# Designing a minibinder against an Agrococcus YlxR family protein

Our target is a YlxR family protein from Agrococcus.

Target sequence: MRTCLGCRKREAPSELLRLVARAGFATADQRRRLPGRGAWVHPTAECLAKAEPRLRRALKSDALDTSHLREYAELDSTESQNEGMKHTMDN

Starting binder: QQQQQQQRQQAKEALKRFRRKLIIKMQLKFEEYIDRGGGGDPAAARRVIREAKAEKMRELRAKEAALAAQLQQQ

Computed backbone of the complex, before any changes:
């Protein structure tokens, strides 16, 4: 079990994205687990946004570039944010 | 109708898994760039991930459309 840095809920690691510092960027580490501490975050726009201001402390990198998280979050923004419009499309 | 709600929930979970796969593919593009010695240019590294995201957004839109069409066939 791992705790999501965004929402603070405990989850199976398979539900979370592991983020590490690589080349000055906060970046995913799903192909190969790098040694050391990572941060675990749901791959959703909400959790990525909540986690972003916490990552520099969590990964001990004050100069960390977190711009990749915005790009990851934009992949989540279409279907979930249109929940109110679902009613017209469902019927 | 409970069947339709179950299918929508299953589609949401499938879309969530698909989005996770897209993020992993975007990261692989970044890792390839860094592994080739590109880590000294942060602006170029940001462009790599932004371009990869634009590519994966097209795949995401196609997946969303396919799932929507599948739900309407019922």
């Amino acid at each position: 079990m791992r705790t999501c840095l965004g929402c603070r809920k405990r989850e199976a690691p398979s539900e979370l994205l592991r983020l590490v510092a690589r080349a000055g960027f906060a970046t995913a580490d799903q192909r190969r687990r790098l040694p050391g501490r990572g941060a675990w975050v749901h791959p959703t726009a909400e959790c990525l946004a909540k986690a972003e201001p916490r990552l520099r402390r969590a990964l001990k990198s004050d100069a960390l570039d977190t711009s990749h998280l915005r790009e990851y979050a934009e992949l989540d923004s279409t279907e979930s944010q249109n929940e109110g419009m679902k009613h017209t499309m469902d019927n | 109708q409970q069947q339709q709600q179950q299918q929508r929930q299953q589609a949401k979970e499938a879309l969530k898994r698909f989005r996770r796969k897209l993020i992993i593919k975007m990261q692989l593009k970044f890792e390839e760039y860094i592994d080739r010695g590109g880590g000294g240019d942060p602006a170029a590294a940001r462009r790599v991930i932004r371009e990869a995201k634009a590519e994966k957004m097209r795949e995401l839109r196609a997946k969303e459309a396919a799932l929507a069409a599948q739900l309407q066939q019922q």

Every structure and outcome here comes from computation, and no affinity has been measured.

## 1. Q27L, I49H and Q72R

We begin with three binder mutations. Q27, on helix 1, hydrogen-bonds to the target's T27 and A28. On helix 2, I49 rests against target H68 and E71, while Q72 has no lasting partner.

With Q27L, I49H and Q72R, predicted affinity exceeds that of the starting design, making this the current lead. The binder shifts: L27 packs against target L17 and Y72, H49 hydrogen-bonds to target E71 and Y72, and R72 stays free. Leucine plausibly suits that greasy patch, while histidine can both pack and bond, but we cannot divide the credit.

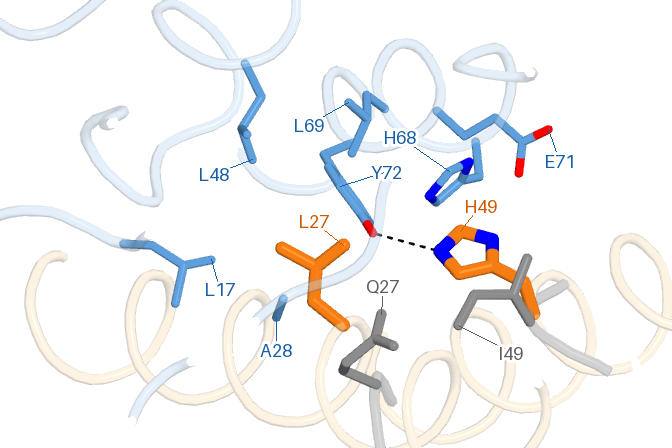
Q27L and I49H near target L17, H68, E71 and Y72, with old side chains gray, new ones orange and target residues blue. In every panel, a dashed line is a polar contact in that particular model; the discussion ignores those that don't recur across predictions.

## 2. R8Y and K56A

Neither R8, on helix 1, nor K56, on helix 2, holds steady contact with the target.

Modelled affinity improves after R8Y and K56A, and we keep both. Y8 lies against target M85 and M89, and A56 grazes target L75. Aromatic rings pair well with methionine, though either mutation could be responsible.

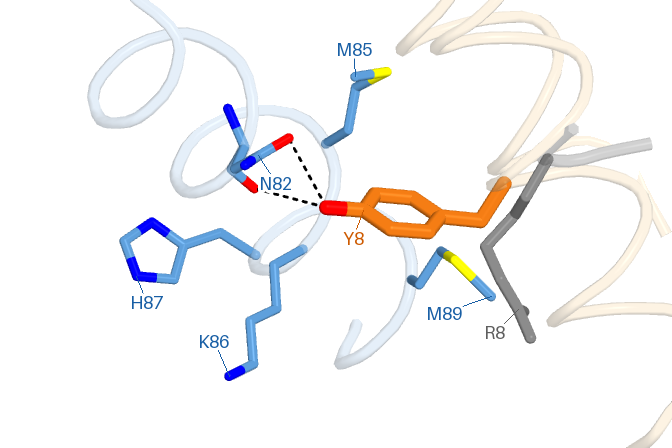
R8Y beside target M85, K86 and M89.

## 3. R19F and L22G

Binder R19 forms a salt bridge with target D76 and hydrogen-bonds to Q81 and the L75 backbone. Binder L22 also leans on that leucine.

Built from the current lead, the R19F/L22G candidate is predicted to bind far more weakly. F19 keeps only the packing, and G22 loses contact. The missing polar bonds probably hurt, and glycine may also loosen the helix.

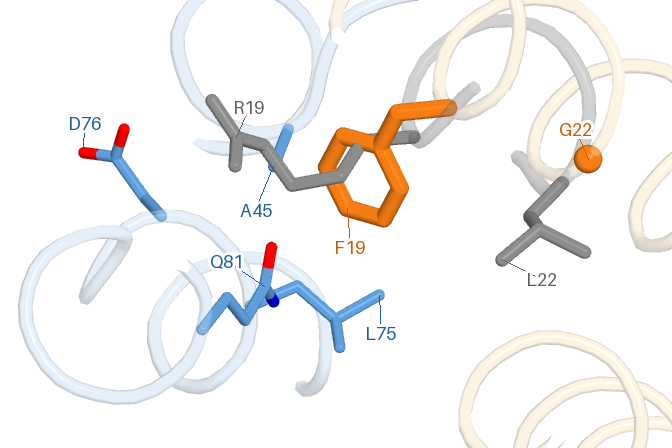
R19F and L22G near target L75, D76 and Q81.

## 4. L28V and V48F

Binder L28 sits against the target's Q30, while V48, on helix 2, makes no stable contact.

With L28V and V48F, computed affinity increases, giving us a new lead. V28 still meets Q30, F48 remains off the target, and binder E31 picks up target L34. These contacts do not clearly explain the gain.

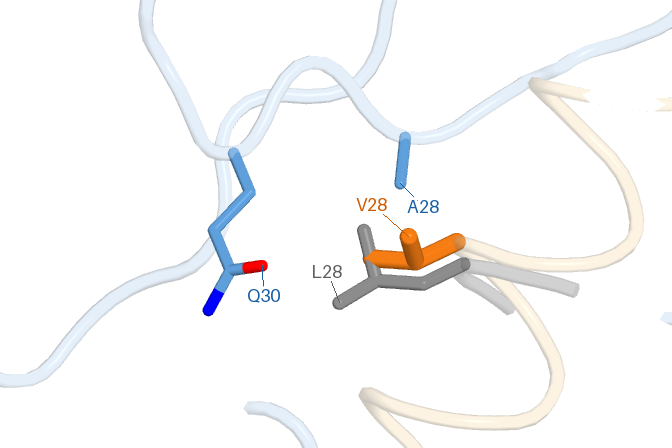
L28V beside target A28 and Q30.

## 5. K12E and E31A

On helix 1, K12 brushes target M85. Binder E31 packs against target T27, A28 and L34 and pairs with R33.

When you put in K12E and E31A, predicted affinity roughly holds, so the lead stays. E12 skims target E79, and A31 retains only A28. The salt bridge at position 31 looks dispensable.

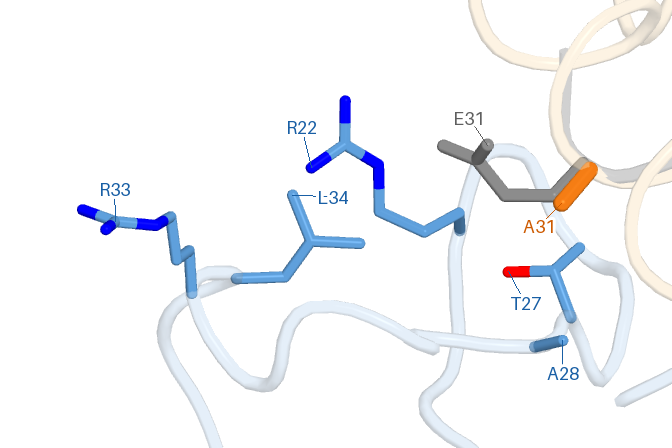
E31A among target T27, A28, R33 and L34.

## 6. D35A, K53M and E64R

Binder D35 bridges to target R22 and R33. On helix 2, K53 pairs with target E74 and bonds to the E71 backbone, while E64 hardly reaches target S80.

The bottom line on D35A, K53M and E64R is essentially unaffected binding in the model, and we keep none. A35 gives up both bridges, M53 packs against target E71, Y72 and L75, and R64 hydrogen-bonds to target Q81 and N82. Gains may offset losses, or these contacts may matter little.

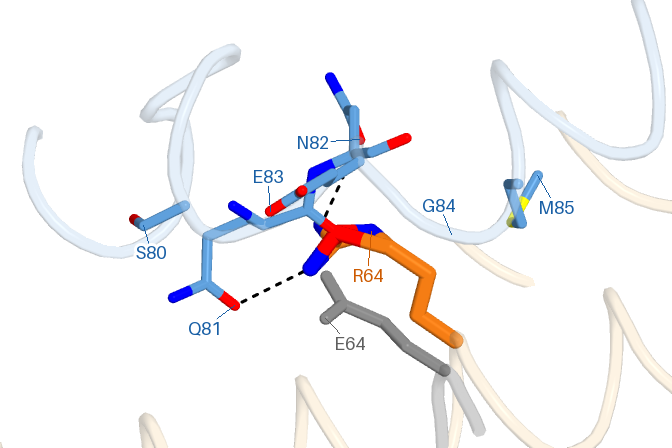
E64R near target Q81, N82 and M85.

## 7. Q4L, Y8R and H49I

Binder Q4 grazes target M89, Y8 covers target M85, K86 and M89, and H49 bonds to target E71 and Y72.

The affinity predicted with Q4L, Y8R and H49I trails the current lead's by a wide margin. The binder moves, and neither L4 nor R8 holds the target. I49 packs against target H68 and Y72, but its side chain cannot hydrogen-bond, a plausible part of the loss.

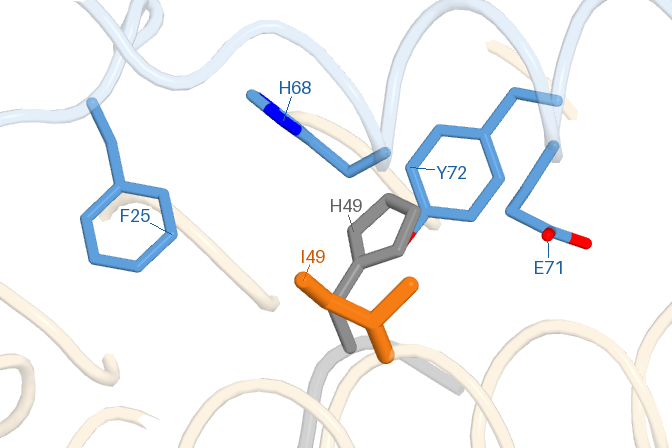
H49I beside target H68, E71 and Y72.

## 8. L15W, V28P and L71A

Binder L15 lightly touches target M85, V28 meets target Q30, and L71, late in helix 2, rests on target M89.

Expected affinity drops sharply after L15W, V28P and L71A. No reliable bound arrangement emerges, so we have no contacts to read. Proline inside helix 1 is a natural suspect because it interrupts backbone hydrogen bonding, but the other mutations may contribute.

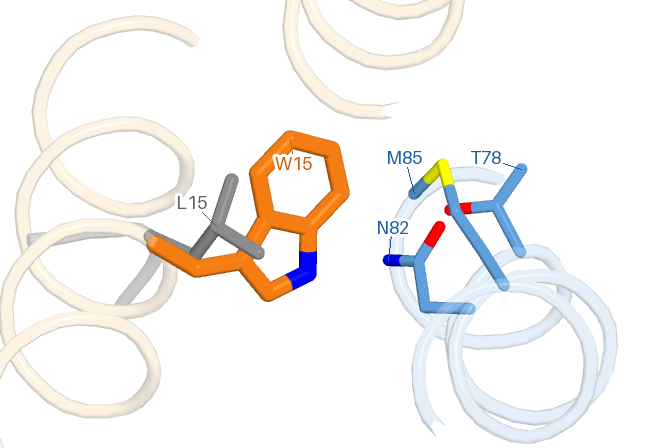
L15W with target T78, N82 and M85.

## 9. R20H and R61L

Binder R20 packs against target T44, while R61 makes glancing contact with target E74, S77 and S80.

The R20H/R61L candidate is computed to be a weaker binder than the current lead. H20 keeps T44, L61 loses touch, and binder H49 drops its bond to target E71. Removing two positive charges near an acidic surface may be the cost.

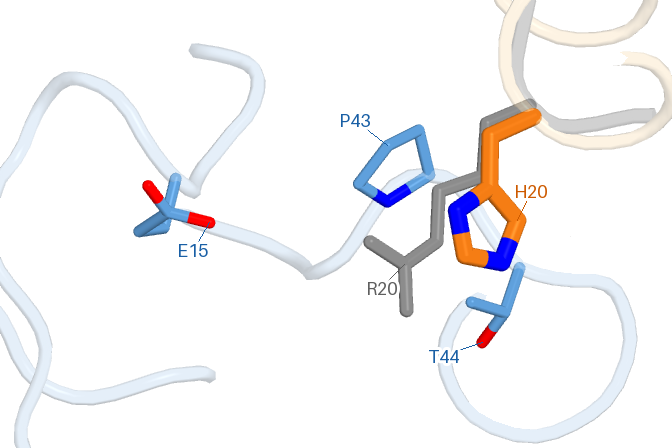
R20H near target E15, P43 and T44.

## 10. D35A and K53M

We return to binder D35, paired with target R22 and R33, and K53, paired with target E74.

With just D35A and K53M, predicted affinity about matches the lead, which we retain. A35 scarcely reaches R22, and M53 settles on target Y72 and L75. Nonpolar packing may substitute for the lysine's charge pairing. Comparison with candidate 6 suggests that E64R adds little despite its hydrogen bonds.

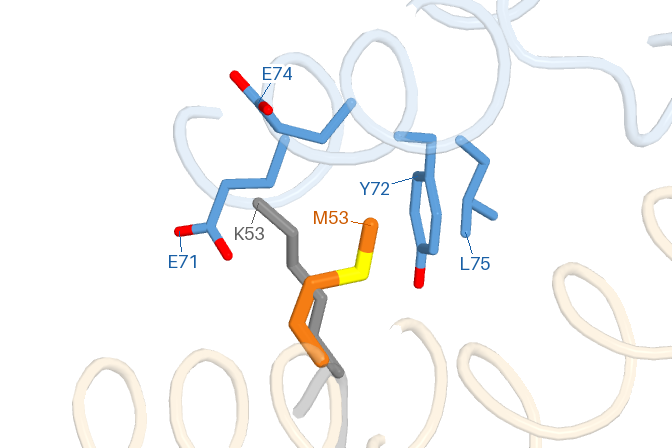
K53M among target E71, Y72, E74 and L75.

## 11. E31A, E32D and A68E

Binder E31 has its salt bridge to target R33, E32 has no regular partner, and A68 brushes target T88.

Put in E31A, E32D and A68E, and modelled affinity stays about level, leaving the lead in place. A31 touches only target A28, while D32 and E68 engage nothing. Binder R19 also loses its bridge to target D76, so that bridge alone may not be essential.

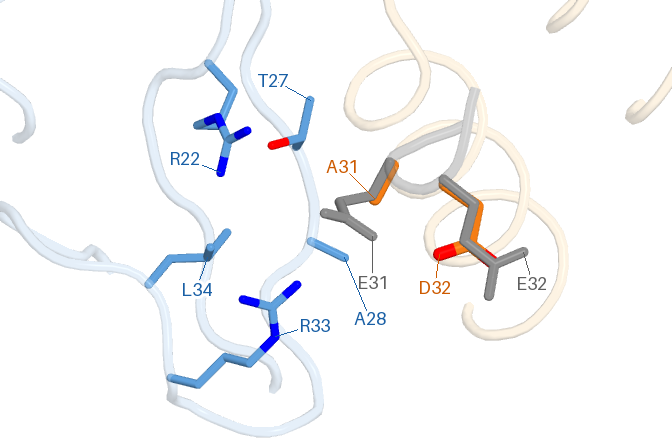
E31A and E32D near target A28, R33 and L34.

## 12. Y33F and D35A

Near the end of helix 1, Y33 makes no consistent target contact, while D35 pairs with target R22 and R33.

For Y33F and D35A, the prediction is much the same binding, and neither is adopted. F33 stays off the target, and A35 again forfeits both bridges. Perhaps water competes for these charges, leaving little net benefit from pairing them.

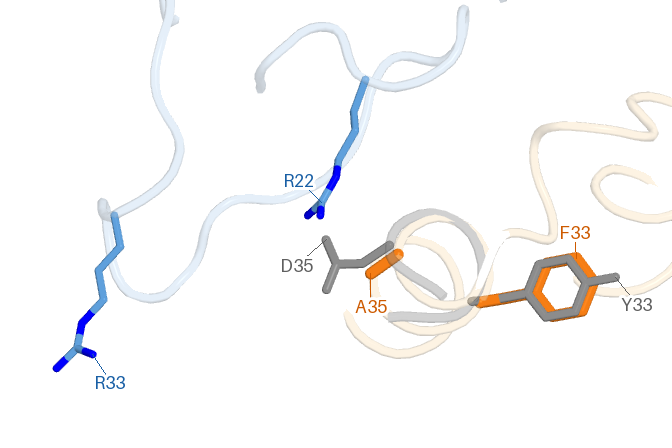
D35A and Y33F with target R22 and R33.

## 13. P42A and H49L

Binder P42, early in helix 2, packs against target F25. Binder H49 lies on target H68 and bonds to E71 and Y72.

With P42A and H49L, computed affinity falls short of the current lead's. A42 barely reaches F25, and L49 packs against F25 and H68 without hydrogen bonds. Together with candidate 7, this suggests that position 49 needs more than hydrophobic bulk, although neither candidate changes it alone.

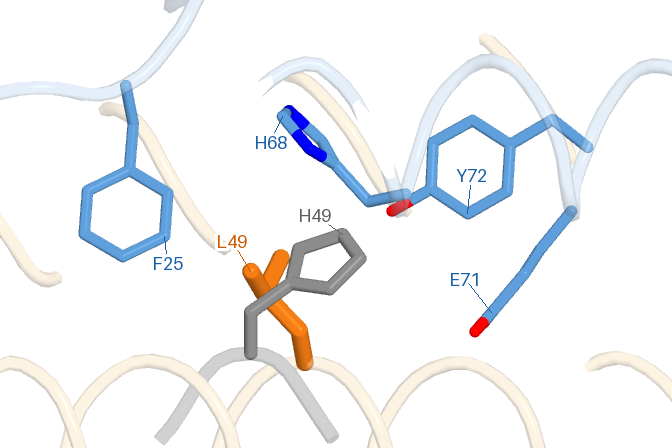
H49L among target F25, H68, E71 and Y72.

## 14. Q5V and Y8E

Binder Q5 has no steady partner, while Y8 lies across target M85, K86 and M89.

Predicted affinity is about unchanged after Q5V and Y8E, so the lead stands. Neither new residue holds the target. The tyrosine's packing therefore seems optional, which cautions us against crediting it for the gain in candidate 2.

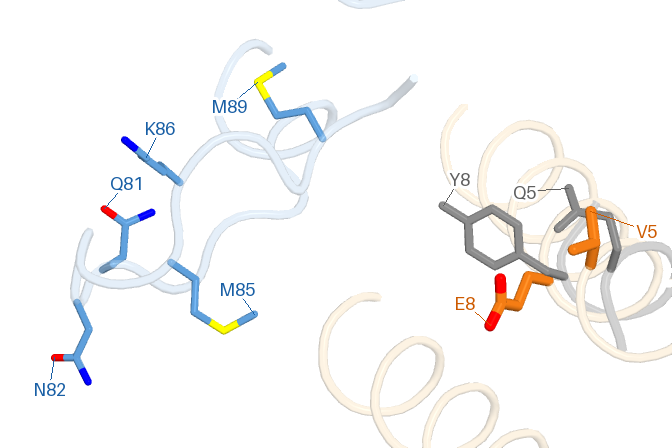
Y8E and Q5V with target M85, K86 and M89.

## 15. K53N, M57R and R61N

Along helix 2, K53 pairs with target E74, M57 packs against target E74 and L75, and R61 skims the same region.

The K53N/M57R/R61N candidate is modelled as much weaker than the current lead. N53 touches target E71 and Y72 without a salt bridge, R57 bonds to the E74 backbone and still meets L75, and N61 disengages. Binder M26 also loses L75. A more polar covering may suit that leucine poorly.

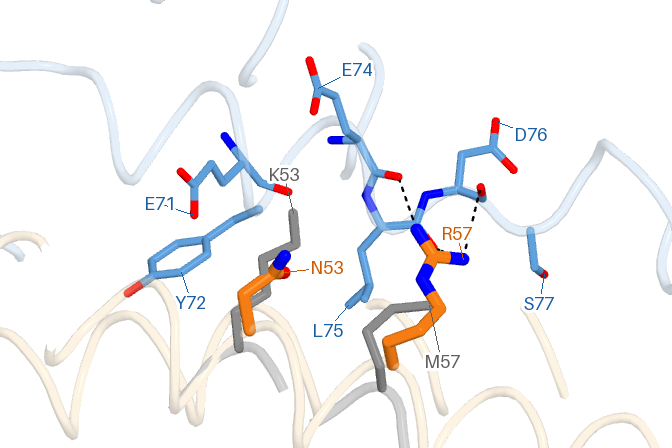
M57R and K53N near target E71, Y72, E74 and L75.

## 16. L27M and M57Y

Binder L27 nestles against target L17 and Y72, and M57 against target E74 and L75.

With L27M and M57Y, predicted affinity decreases steeply. M27 additionally reaches target A28 and L69, Y57 keeps the methionine's partners, and binder E31 loses some packing. The contacts offer no clear explanation, though side-chain shape may matter at these sites.

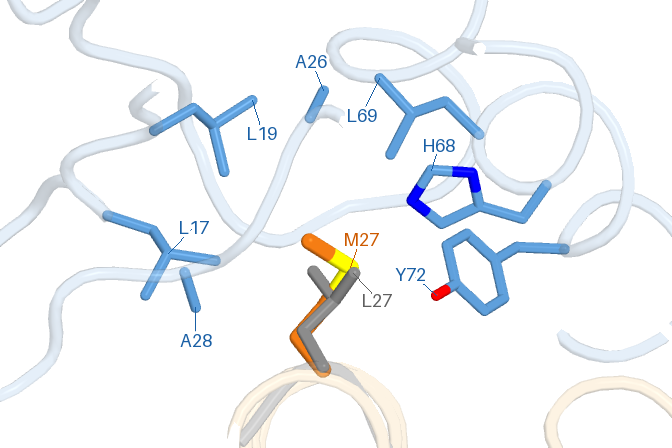
L27M among target L17, A28, L69 and Y72.

## 17. R20H, V28I and R46E

Binder R20 meets target T44, and V28 meets target Q30. On helix 2, R46 packs against target F25 and pairs with D65.

When you introduce R20H, V28I and R46E, expected affinity falls a long way. The binder shifts, H20 adds a backbone bond to target A45, I28 keeps Q30, and E46 disengages. Reversing the charge opposite D65 probably hurts, although R20H also appears in the weaker candidate 9.

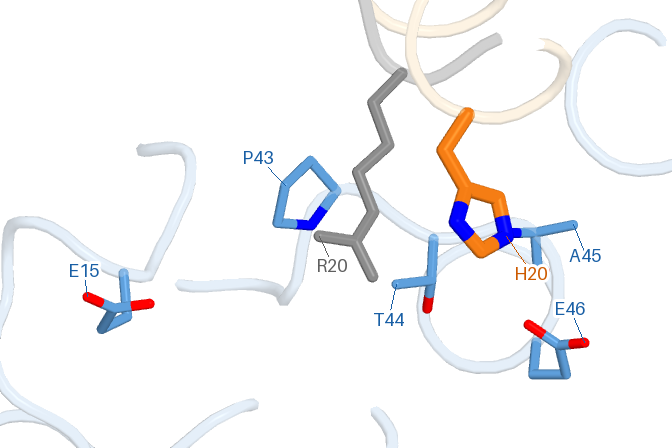
R20H near target P43, T44 and A45.

## 18. R19M, L22M and L60F

Binder R19, L22 and L60 all pack against target L75, and R19 also bonds to its backbone and pairs with D76.

The verdict on R19M, L22M and L60F is far poorer predicted binding. Both methionines lose steady contact, and F60 turns to target Q81. Uncovering L75 is a likely cause. As in candidate 3, positions 19 and 22 change together, so their roles remain entangled.

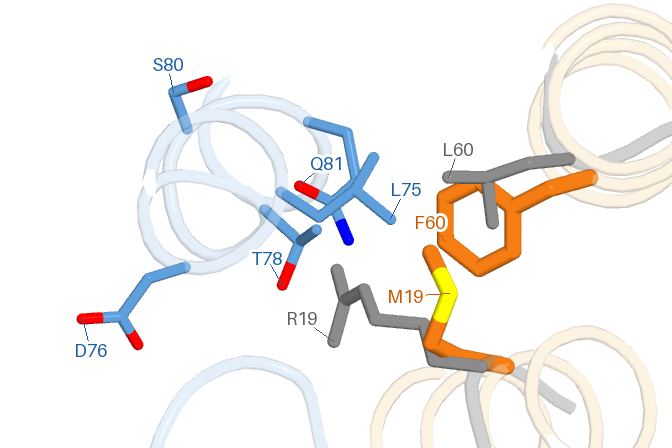
R19M and L60F near target L75, D76 and Q81.

## The best design and what the target wants

Candidate 4 is our best design, carrying R8Y, Q27L, L28V, V48F, I49H, K56A and Q72R. Its interface is confidently modelled, and it is predicted to bind far better than the starting design.

Final binder: QQQQQQQYQQAKEALKRFRRKLIIKMLVKFEEYIDRGGGGDPAAARRFHREAKAEAMRELRAKEAALAAQLRQQ

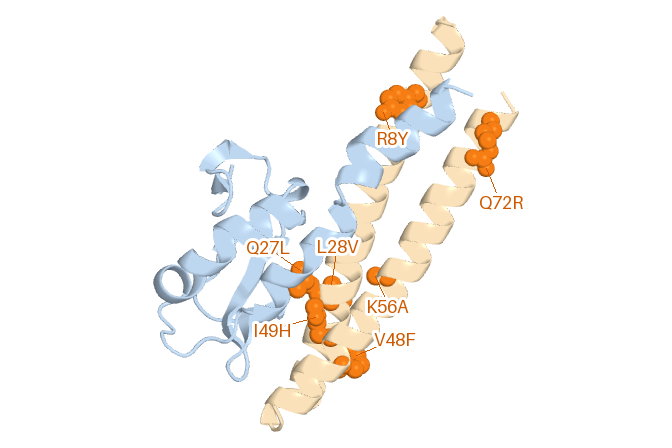
The final complex, with the target pale blue, the binder pale orange and side chains that differ from the start as orange spheres.

The predictions favor nonpolar packing around the target's L17, Y72 and L75, supplied by binder L22, I23, M26, L27, M57 and L60, with binder F30, I34 and P42 covering target F25. They also favor polar groups at particular sites: histidine at 49 for target E71 and Y72, arginine at 19 for the target's L75 backbone and D76, and arginine at 46 opposite target D65. Since mutations come in groups, these individual assignments are inferences.

Binder positions 8, 31 and 35 appear tolerant, and 53 accepts lysine or methionine. The predictions argue against glycine or proline inside helix 1, a purely hydrophobic residue at 49, removing the arginines at 20 and 61 together, and disturbing the packing around target L75.